# Fitting a minibinder to an Acinetobacter lipoprotein

The surface covered by this minibinder was a patch of strands and loops on an Acinetobacter lipoprotein. Methionines, leucines and tyrosines offered nonpolar packing, while aspartates and exposed backbone offered hydrogen bonds.

Target sequence: MKKLIFAGLCLSLSTLACAGAKESLVGKRLVLDLPDTECAGLSFAKNGKDAAMYAEMGQCQDPLPLRVKWLDDKTFILIEKVRTNNISPPRSYLYKVQSVNQHYVKLTQIWTGWGDSKDDTLGYYFK

Starting binder, 64 residues: RLTIEVKGIDDEEAKEAAEKLQRLINRGDFSESTIDQLISLLEHDLRRELGYSDEDFEIKVTAD

Predicted structure:
Amino acid sequence: MKKLIFAGLCLSLSTLACAGAKESLVGKRLVLDLPDTECAGLSFAKNGKDAAMYAEMGQCQDPLPLRVKWLDDKTFILIEKVRTNNISPPRSYLYKVQSVNQHYVKLTQIWTGWGDSKDDTLGYYFK
Amino acid sequence: RLTIEVKGIDDEEAKEAAEKLQRLINRGDFSESTIDQLISLLEHDLRRELGYSDEDFEIKVTAD
């Protein structure tokens, strides 16, 4: 192989290798791509272990606290950290990153309940 | 269509929180799992911001 071709491919691969889906989300705030939406969405702490969910009715600075567990670069679980009722154990939610770029993220929440209900794919803007 | 009610509370701030969640749900096409997450957030908001305990209220979700 000629040096120029190899050097060009290495530079491109190095650029792609620096930007995984997990790395693209860690430390970021995601807002749902819906009309009249200011806060509703997700955030991921820089530590890679903490997350939060926001909704329009709550305070943007006091969201539902979650912990995040990454199963691989594109697959993660969100798990409730604070008891929200006296009946249920902590809820958990399975996600897959469908796509991510500089401005937009598609996340799919995988249906893990009974029956043949659909997965839920939602779009988000980075804040 | 889903309807969110908070039972056991006759407080305007709790009603407003439930109404804001209702409006978000109305403009999104959310699955049951996302709805469950949003309900957990409402429960958290009522406890944290408004000082209600688990025994003070119940959140009902009705499908029509």

A script chose the mutations, making each candidate from the running best. All structures and binding effects described here, however believable, were computed rather than measured.

## 1. Leu24 to Gln, Arg27 to Asp, Leu38 to Phe

In the binder's first helix, Leu24 touched target Ala40, and Arg27 hydrogen-bonded to the target's Pro35–Thr37 loop. Leu38, in the second helix, met target Met53.

What this variant did to predicted binding, relative to the starting design, was reduce it. It had no reliable placement on the target. One possible cause was repulsion between the new aspartate and target Asp36.

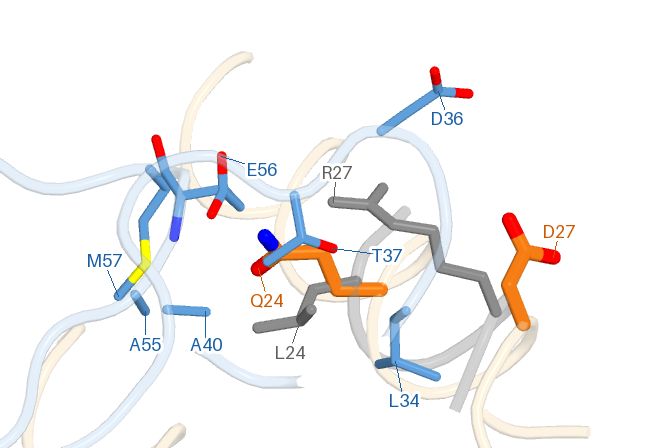
Leu24 to Gln and Arg27 to Asp overlaid on the earlier pose, with old side chains gray, new ones orange, and target residues including Asp36 and Ala40 blue. Throughout, dashed lines are the polar contacts of just the one model drawn; the text follows the consensus of the predictions, so the two can differ.

## 2. Leu24 to Asn, Ser33 to Asp

Binder Leu24 rested on target Ala40, and Ser33, early in the second helix, on target Gln109.

For this variant, predicted affinity declined sharply, and the bound arrangement was uncertain. Losing a nonpolar contact or adding an acid near target Asp120 could have been responsible.

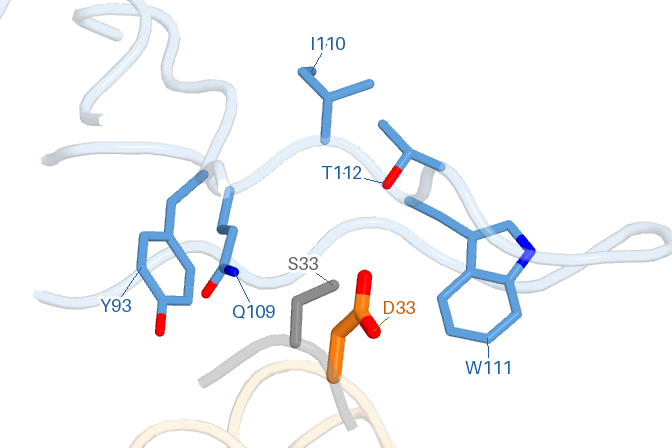
Ser33 to Asp, with target Gln109 and Trp111.

## 3. Glu32 to Arg, Ser33 to Val, Ser40 to Ala, Phe57 to Tyr

Along the second helix, Glu32 touched target Trp111, Ser33 touched target Gln109, and Ser40 hydrogen-bonded to target Glu80 and Arg91. Binder loop residue Phe57 made no lasting contact.

This combination was a stronger predicted binder and became the running best. Val33 packed against target Gln109, Trp111 and Asp120, suggesting that its branched side chain filled the site better. Arg32 stayed on target Trp111, Ala40 rested on target Arg91 without serine's hydrogen bonds, and Tyr57 remained uninvolved. No mutation could be credited alone.

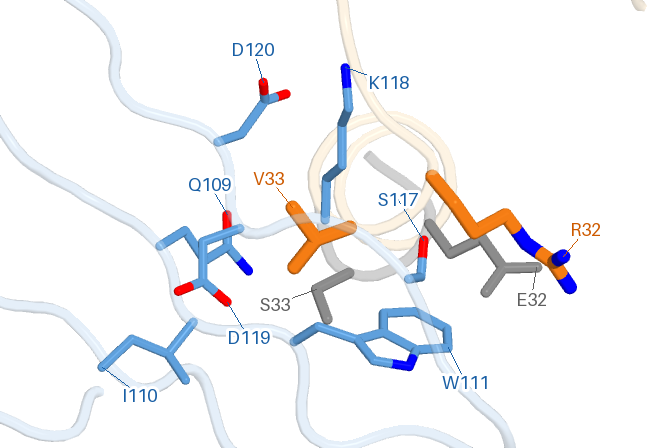
Ser33 to Val and Glu32 to Arg, with target Gln109, Trp111 and Asp120.

## 4. Phe30 to Trp, Asp45 to Tyr, Glu49 to Lys

Phe30, between the binder's helices, lay against target Leu32, Leu34 and Leu122. Late in the second helix, Asp45 hydrogen-bonded to the backbone of target Gly58, and Glu49 sat near the like-charged target Asp62.

The variant was predicted to bind far worse. Yet Trp30 kept the leucine contacts, Tyr45 met target Met57 and Gly58, and Lys49 formed a salt bridge with target Asp62. These contacts did not explain the drop, though binder Arg27 and Val33 lost some interactions.

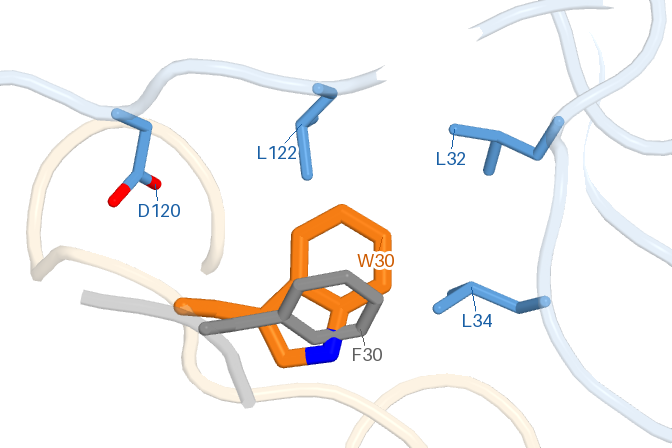
Phe30 to Trp, with target Leu32, Leu34 and Leu122.

## 5. Ala17 to Leu, Leu21 to Val, Leu24 to Gln, Asp54 to Glu

On the first helix, Ala17 grazed target Met57, Leu21 packed against it, and Leu24 now met target Glu56. Binder loop residue Asp54 touched target Asn85.

These mutations were expected to lower affinity greatly. No dependable pose emerged, perhaps because the reshaped helix face fitted poorly around target Met57.

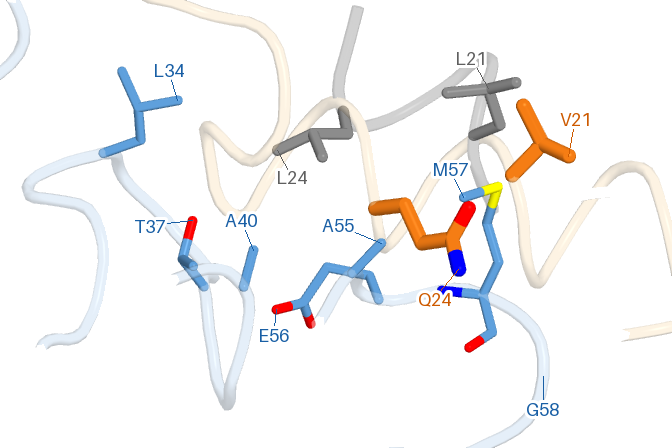
Leu24 to Gln and Leu21 to Val overlaid on the earlier pose, with target Glu56 and Met57.

## 6. Arg27 to Met, Gly28 to Ala, Thr34 to Gly, His44 to Asn

Binder Arg27 hydrogen-bonded to the target's Pro35–Thr37 loop, and neighboring Gly28 brushed target Leu34. In the second helix, Thr34 hydrogen-bonded to target Asp120, and His44 to the backbone of target Pro63.

Modeling suggested that the binder lost much of its affinity, and its position was unresolved. Removing hydrogen-bonding groups probably hurt, and glycine may have loosened the helix.

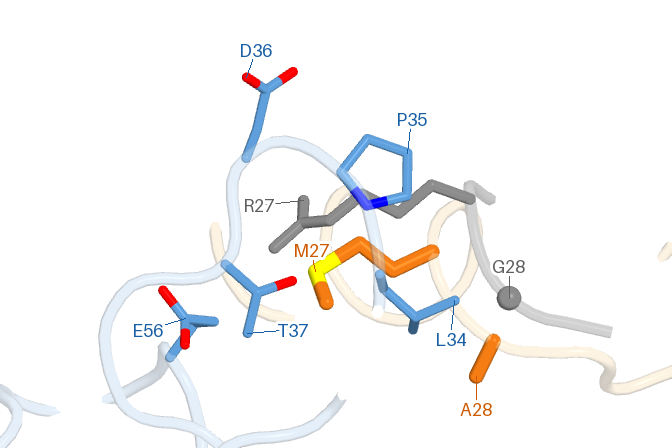
Arg27 to Met and Gly28 to Ala overlaid on the earlier pose, with target Leu34 through Thr37.

## 7. Leu21 to Ala, Asp45 to Lys

Binder Leu21 leaned on target Met57, while Asp45 hydrogen-bonded to the backbone of target Gly58.

What the pair did to predicted binding was reduce it greatly. Ala21 still reached target Met57, Lys45 touched target Gly58 without the hydrogen bond, and binder Arg27 lost its bond to target Thr37. Such modest changes left the size of the loss unexplained.

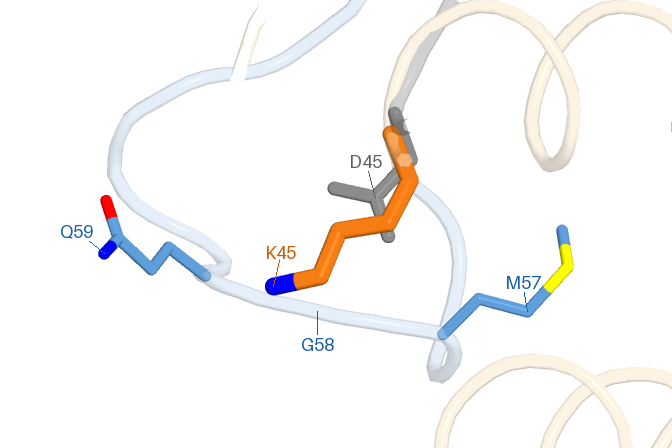
Asp45 to Lys, with target Met57, Gly58 and Gln59.

## 8. Leu21 to Phe, Asp36 to Glu, Leu38 to Trp, Asp54 to Asn

Binder Leu21 and Asp54 contacted target Met57 and Asn85, respectively. In the second helix, Asp36 skimmed target Trp111, and Leu38 skimmed target Ala55 and Met57.

For this variant, computed affinity fell steeply, with no convincing bound arrangement. The new aromatic rings may have crowded target Met57.

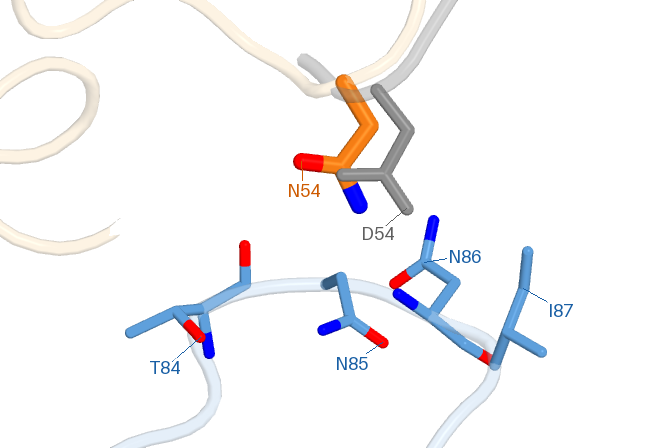
Asp54 to Asn overlaid on the earlier pose, with target Thr84, Asn85 and Asn86.

## 9. Lys20 to Leu, Asp29 to Phe, Arg32 to Val, Ala40 to Val

Lys20, in the first helix, lay along target Glu56 and Met57, and binder loop residue Asp29 grazed target Asp120. Binder Arg32 and Ala40 met target Trp111 and Arg91, respectively.

As a variant of the running best, this was a much weaker predicted binder. Its placement was too uncertain to reveal a cause, though valine generally suits helices less well than alanine or arginine.

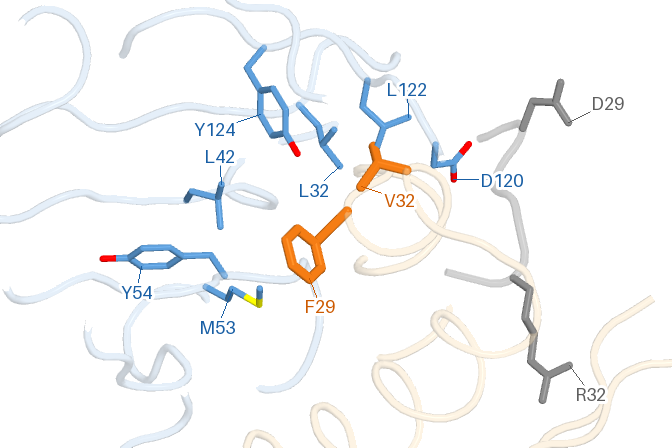
Asp29 to Phe and Arg32 to Val overlaid on the earlier pose, with target Asp120 and Leu122.

## 10. Gly28 to Ser, Phe30 to Leu, Asp45 to Lys

Between the binder's helices, Gly28 brushed target Leu34 and Phe30 covered the target's leucine cluster. Binder Asp45 hydrogen-bonded to target Gly58.

The variant was predicted to bind far worse and had no trustworthy pose. The connecting loop may have depended on glycine's flexibility or phenylalanine's broad ring.

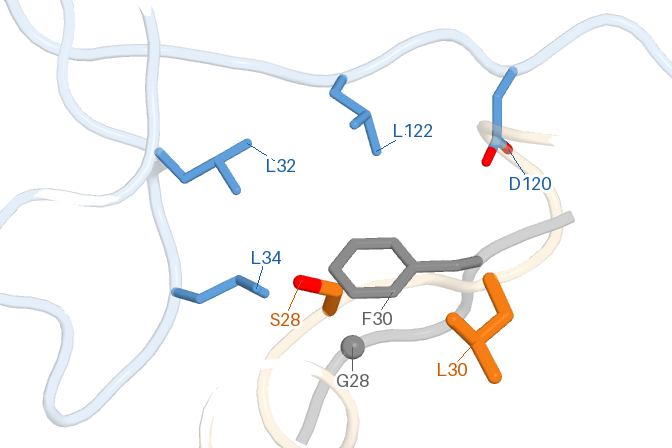
Phe30 to Leu and Gly28 to Ser overlaid on the earlier pose, with target Leu32, Leu34 and Leu122.

## 11. Asp45 to Lys, Glu49 to Gln

Binder Asp45 bonded to the backbone of target Gly58, while Glu49, a helical turn away, held its negative charge near target Asp62.

These mutations were expected to raise affinity substantially, and both entered the running best. Gln49 hydrogen-bonded to the target's Gly58 backbone and to both the backbone and side chain of its Asp62. Lys45 lay against target Met57, and binder His44 gained a hydrogen bond to target Gln59.

A neutral amide can both donate and accept hydrogen bonds, so glutamine plausibly turned repulsion into attraction. Lys45 had also appeared in weaker candidates, which pointed toward Gln49 or the pairing, but Gln49 was never tested alone.

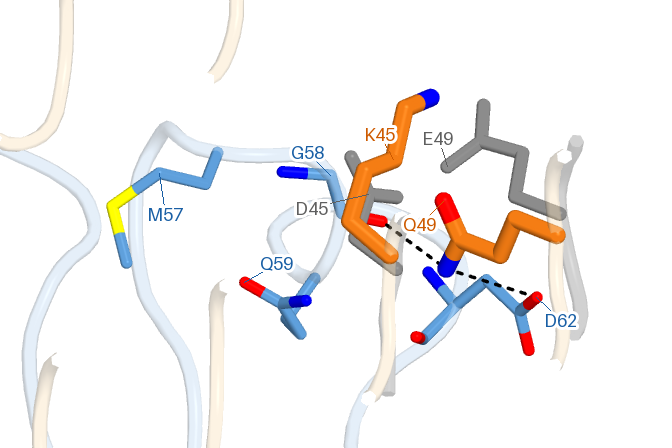
Glu49 to Gln and Asp45 to Lys, with target Met57, Gly58 and Asp62.

## 12. Phe30 to Met, Leu38 to Phe, Ala40 to Tyr

Binder Phe30 now rested on target Leu32 and Leu122, Leu38 just reached target Met57, and Ala40 sat against target Arg91.

Modeling suggested that, with these mutations, the binder lost a great deal of affinity. Tyr40 hydrogen-bonded to target Glu80 and Thr84, and Phe38 packed against target Met57, but Met30 only grazed target Leu34. Lost packing at the leucines may have outweighed the additions.

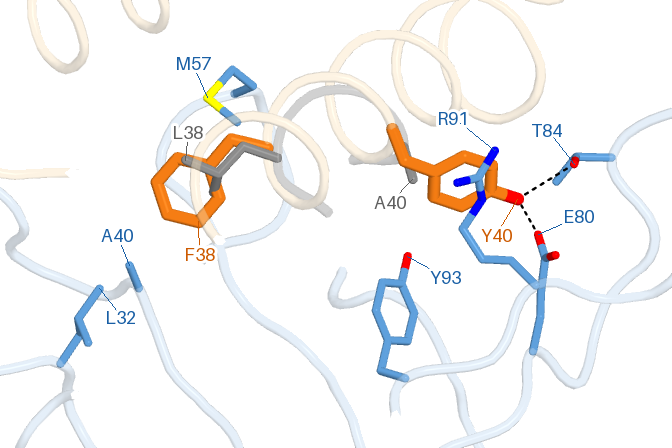
Ala40 to Tyr and Leu38 to Phe, with target Met57, Glu80, Thr84 and Arg91.

## 13. Leu21 to Ala, Phe30 to Leu

Binder Leu21 contacted target Met57, and Phe30 contacted target Leu32 and Leu122.

What this variant did to computed binding was weaken it. Ala21 kept its partner, but Leu30 made only glancing contact with target Leu34, Asp120 and Leu122, and binder Arg27 lost hydrogen bonds. Leucine was probably too small to replace the ring.

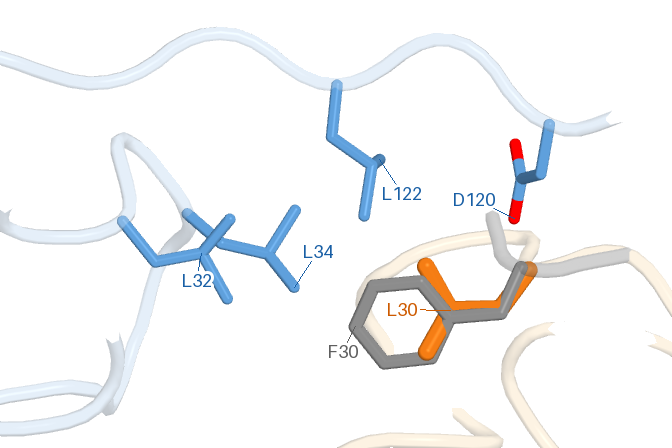
Phe30 to Leu, with target Leu32, Leu34 and Leu122.

## 14. Phe30 to Tyr, Val33 to Ile, Leu42 to Ile, Glu43 to Asp

Binder Phe30 sat on the target's leucines, and Val33 against target Gln109, Trp111 and Asp120. Farther along the second helix, Leu42 brushed target Met57 and Glu43 formed a salt bridge with target Arg91.

For this variant, predicted affinity declined severely, leaving no clear pose. Even conservative mutations can disturb a close fit: tyrosine's hydroxyl may have suited the leucines poorly, or aspartate may have fallen short of the arginine.

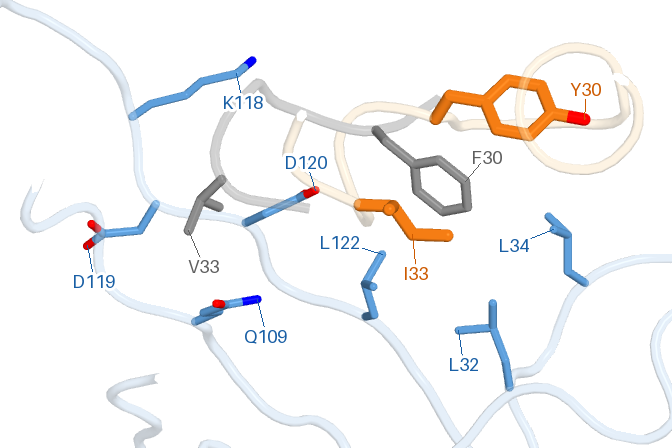
Val33 to Ile and Phe30 to Tyr overlaid on the earlier pose, with target Gln109, Asp120 and Leu122.

## 15. Leu2 to Val, Leu21 to Ala, Ala63 to Pro

Leu2 and Ala63, in the binder's strands, had no persistent target contact. Binder Leu21 packed against target Met57.

This variant was a stronger predicted binder and became the running best. Ala21 still touched target Met57, and binder Ala17 and Leu41 now packed there too, although Phe30 lost contact with target Leu32. Alanine may have allowed a closer approach, but it had also appeared in weaker candidates, so the strand mutations may have mattered in ways the contacts did not show.

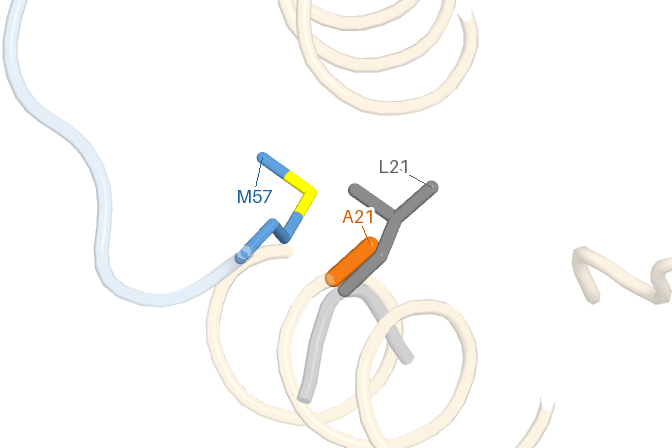
Leu21 to Ala, with target Met57.

## 16. Leu24 to Ala, Ser31 to Gly, Leu41 to Tyr, Lys45 to Arg

Binder Leu24 skimmed target Leu34 and Glu56, and the loop backbone of Ser31 hydrogen-bonded to target Asp120. In the second helix, Leu41 nestled among target Met53, Met57, Gln59 and Leu64, while Lys45 touched target Met57.

The variant was predicted to bind much worse and could not be placed reliably. Tyrosine may have been too bulky for leucine's site, though the other mutations could have contributed.

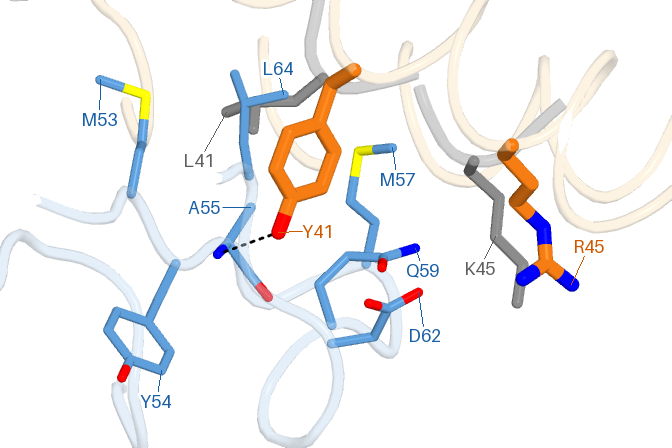
Leu41 to Tyr and Lys45 to Arg overlaid on the earlier pose, with target Met53, Met57 and Leu64.

## What this target wants from a binder

Candidate 15 was the overall best, with far better predicted binding than the start. It combined the mutations of candidates 3, 11 and 15.

Final sequence: RVTIEVKGIDDEEAKEAAEKAQRLINRGDFSRVTIDQLIALLEHKLRRQLGYSDEDYEIKVTPD

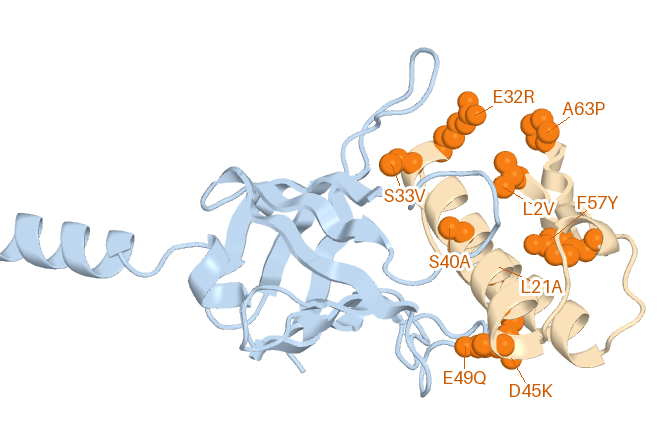
The final complex, with the target pale blue, the binder pale orange, and side chains that differ from the start as orange spheres.

The predictions favored an interface carried mainly by the binder's second helix. Its packing came from compact nonpolar side chains: Val33 beside target Trp111, Ala40 against target Arg91, and Leu41 among target Met53, Met57 and Leu64. From the first helix, small Ala17 and Ala21 also met target Met57.

The favored polar groups had specific partners. Binder Arg27 bonded to the backbone of target Pro35, Ser31 and Thr34 to target Asp120, Gln37 to target Tyr95 and Gln109, and Glu43 to target Arg91. Along the target's Met57–Asp62 loop, the predictions preferred Lys45 with neutral Gln49 over a pair of acids.

They also favored keeping binder Phe30 on the target's leucines. Every candidate that replaced it, replaced Leu24, or put an aromatic ring at binder position 38 or 41 lost predicted affinity. Each of those candidates carried other mutations too, so these changes are best avoided, even though none was shown to be harmful alone.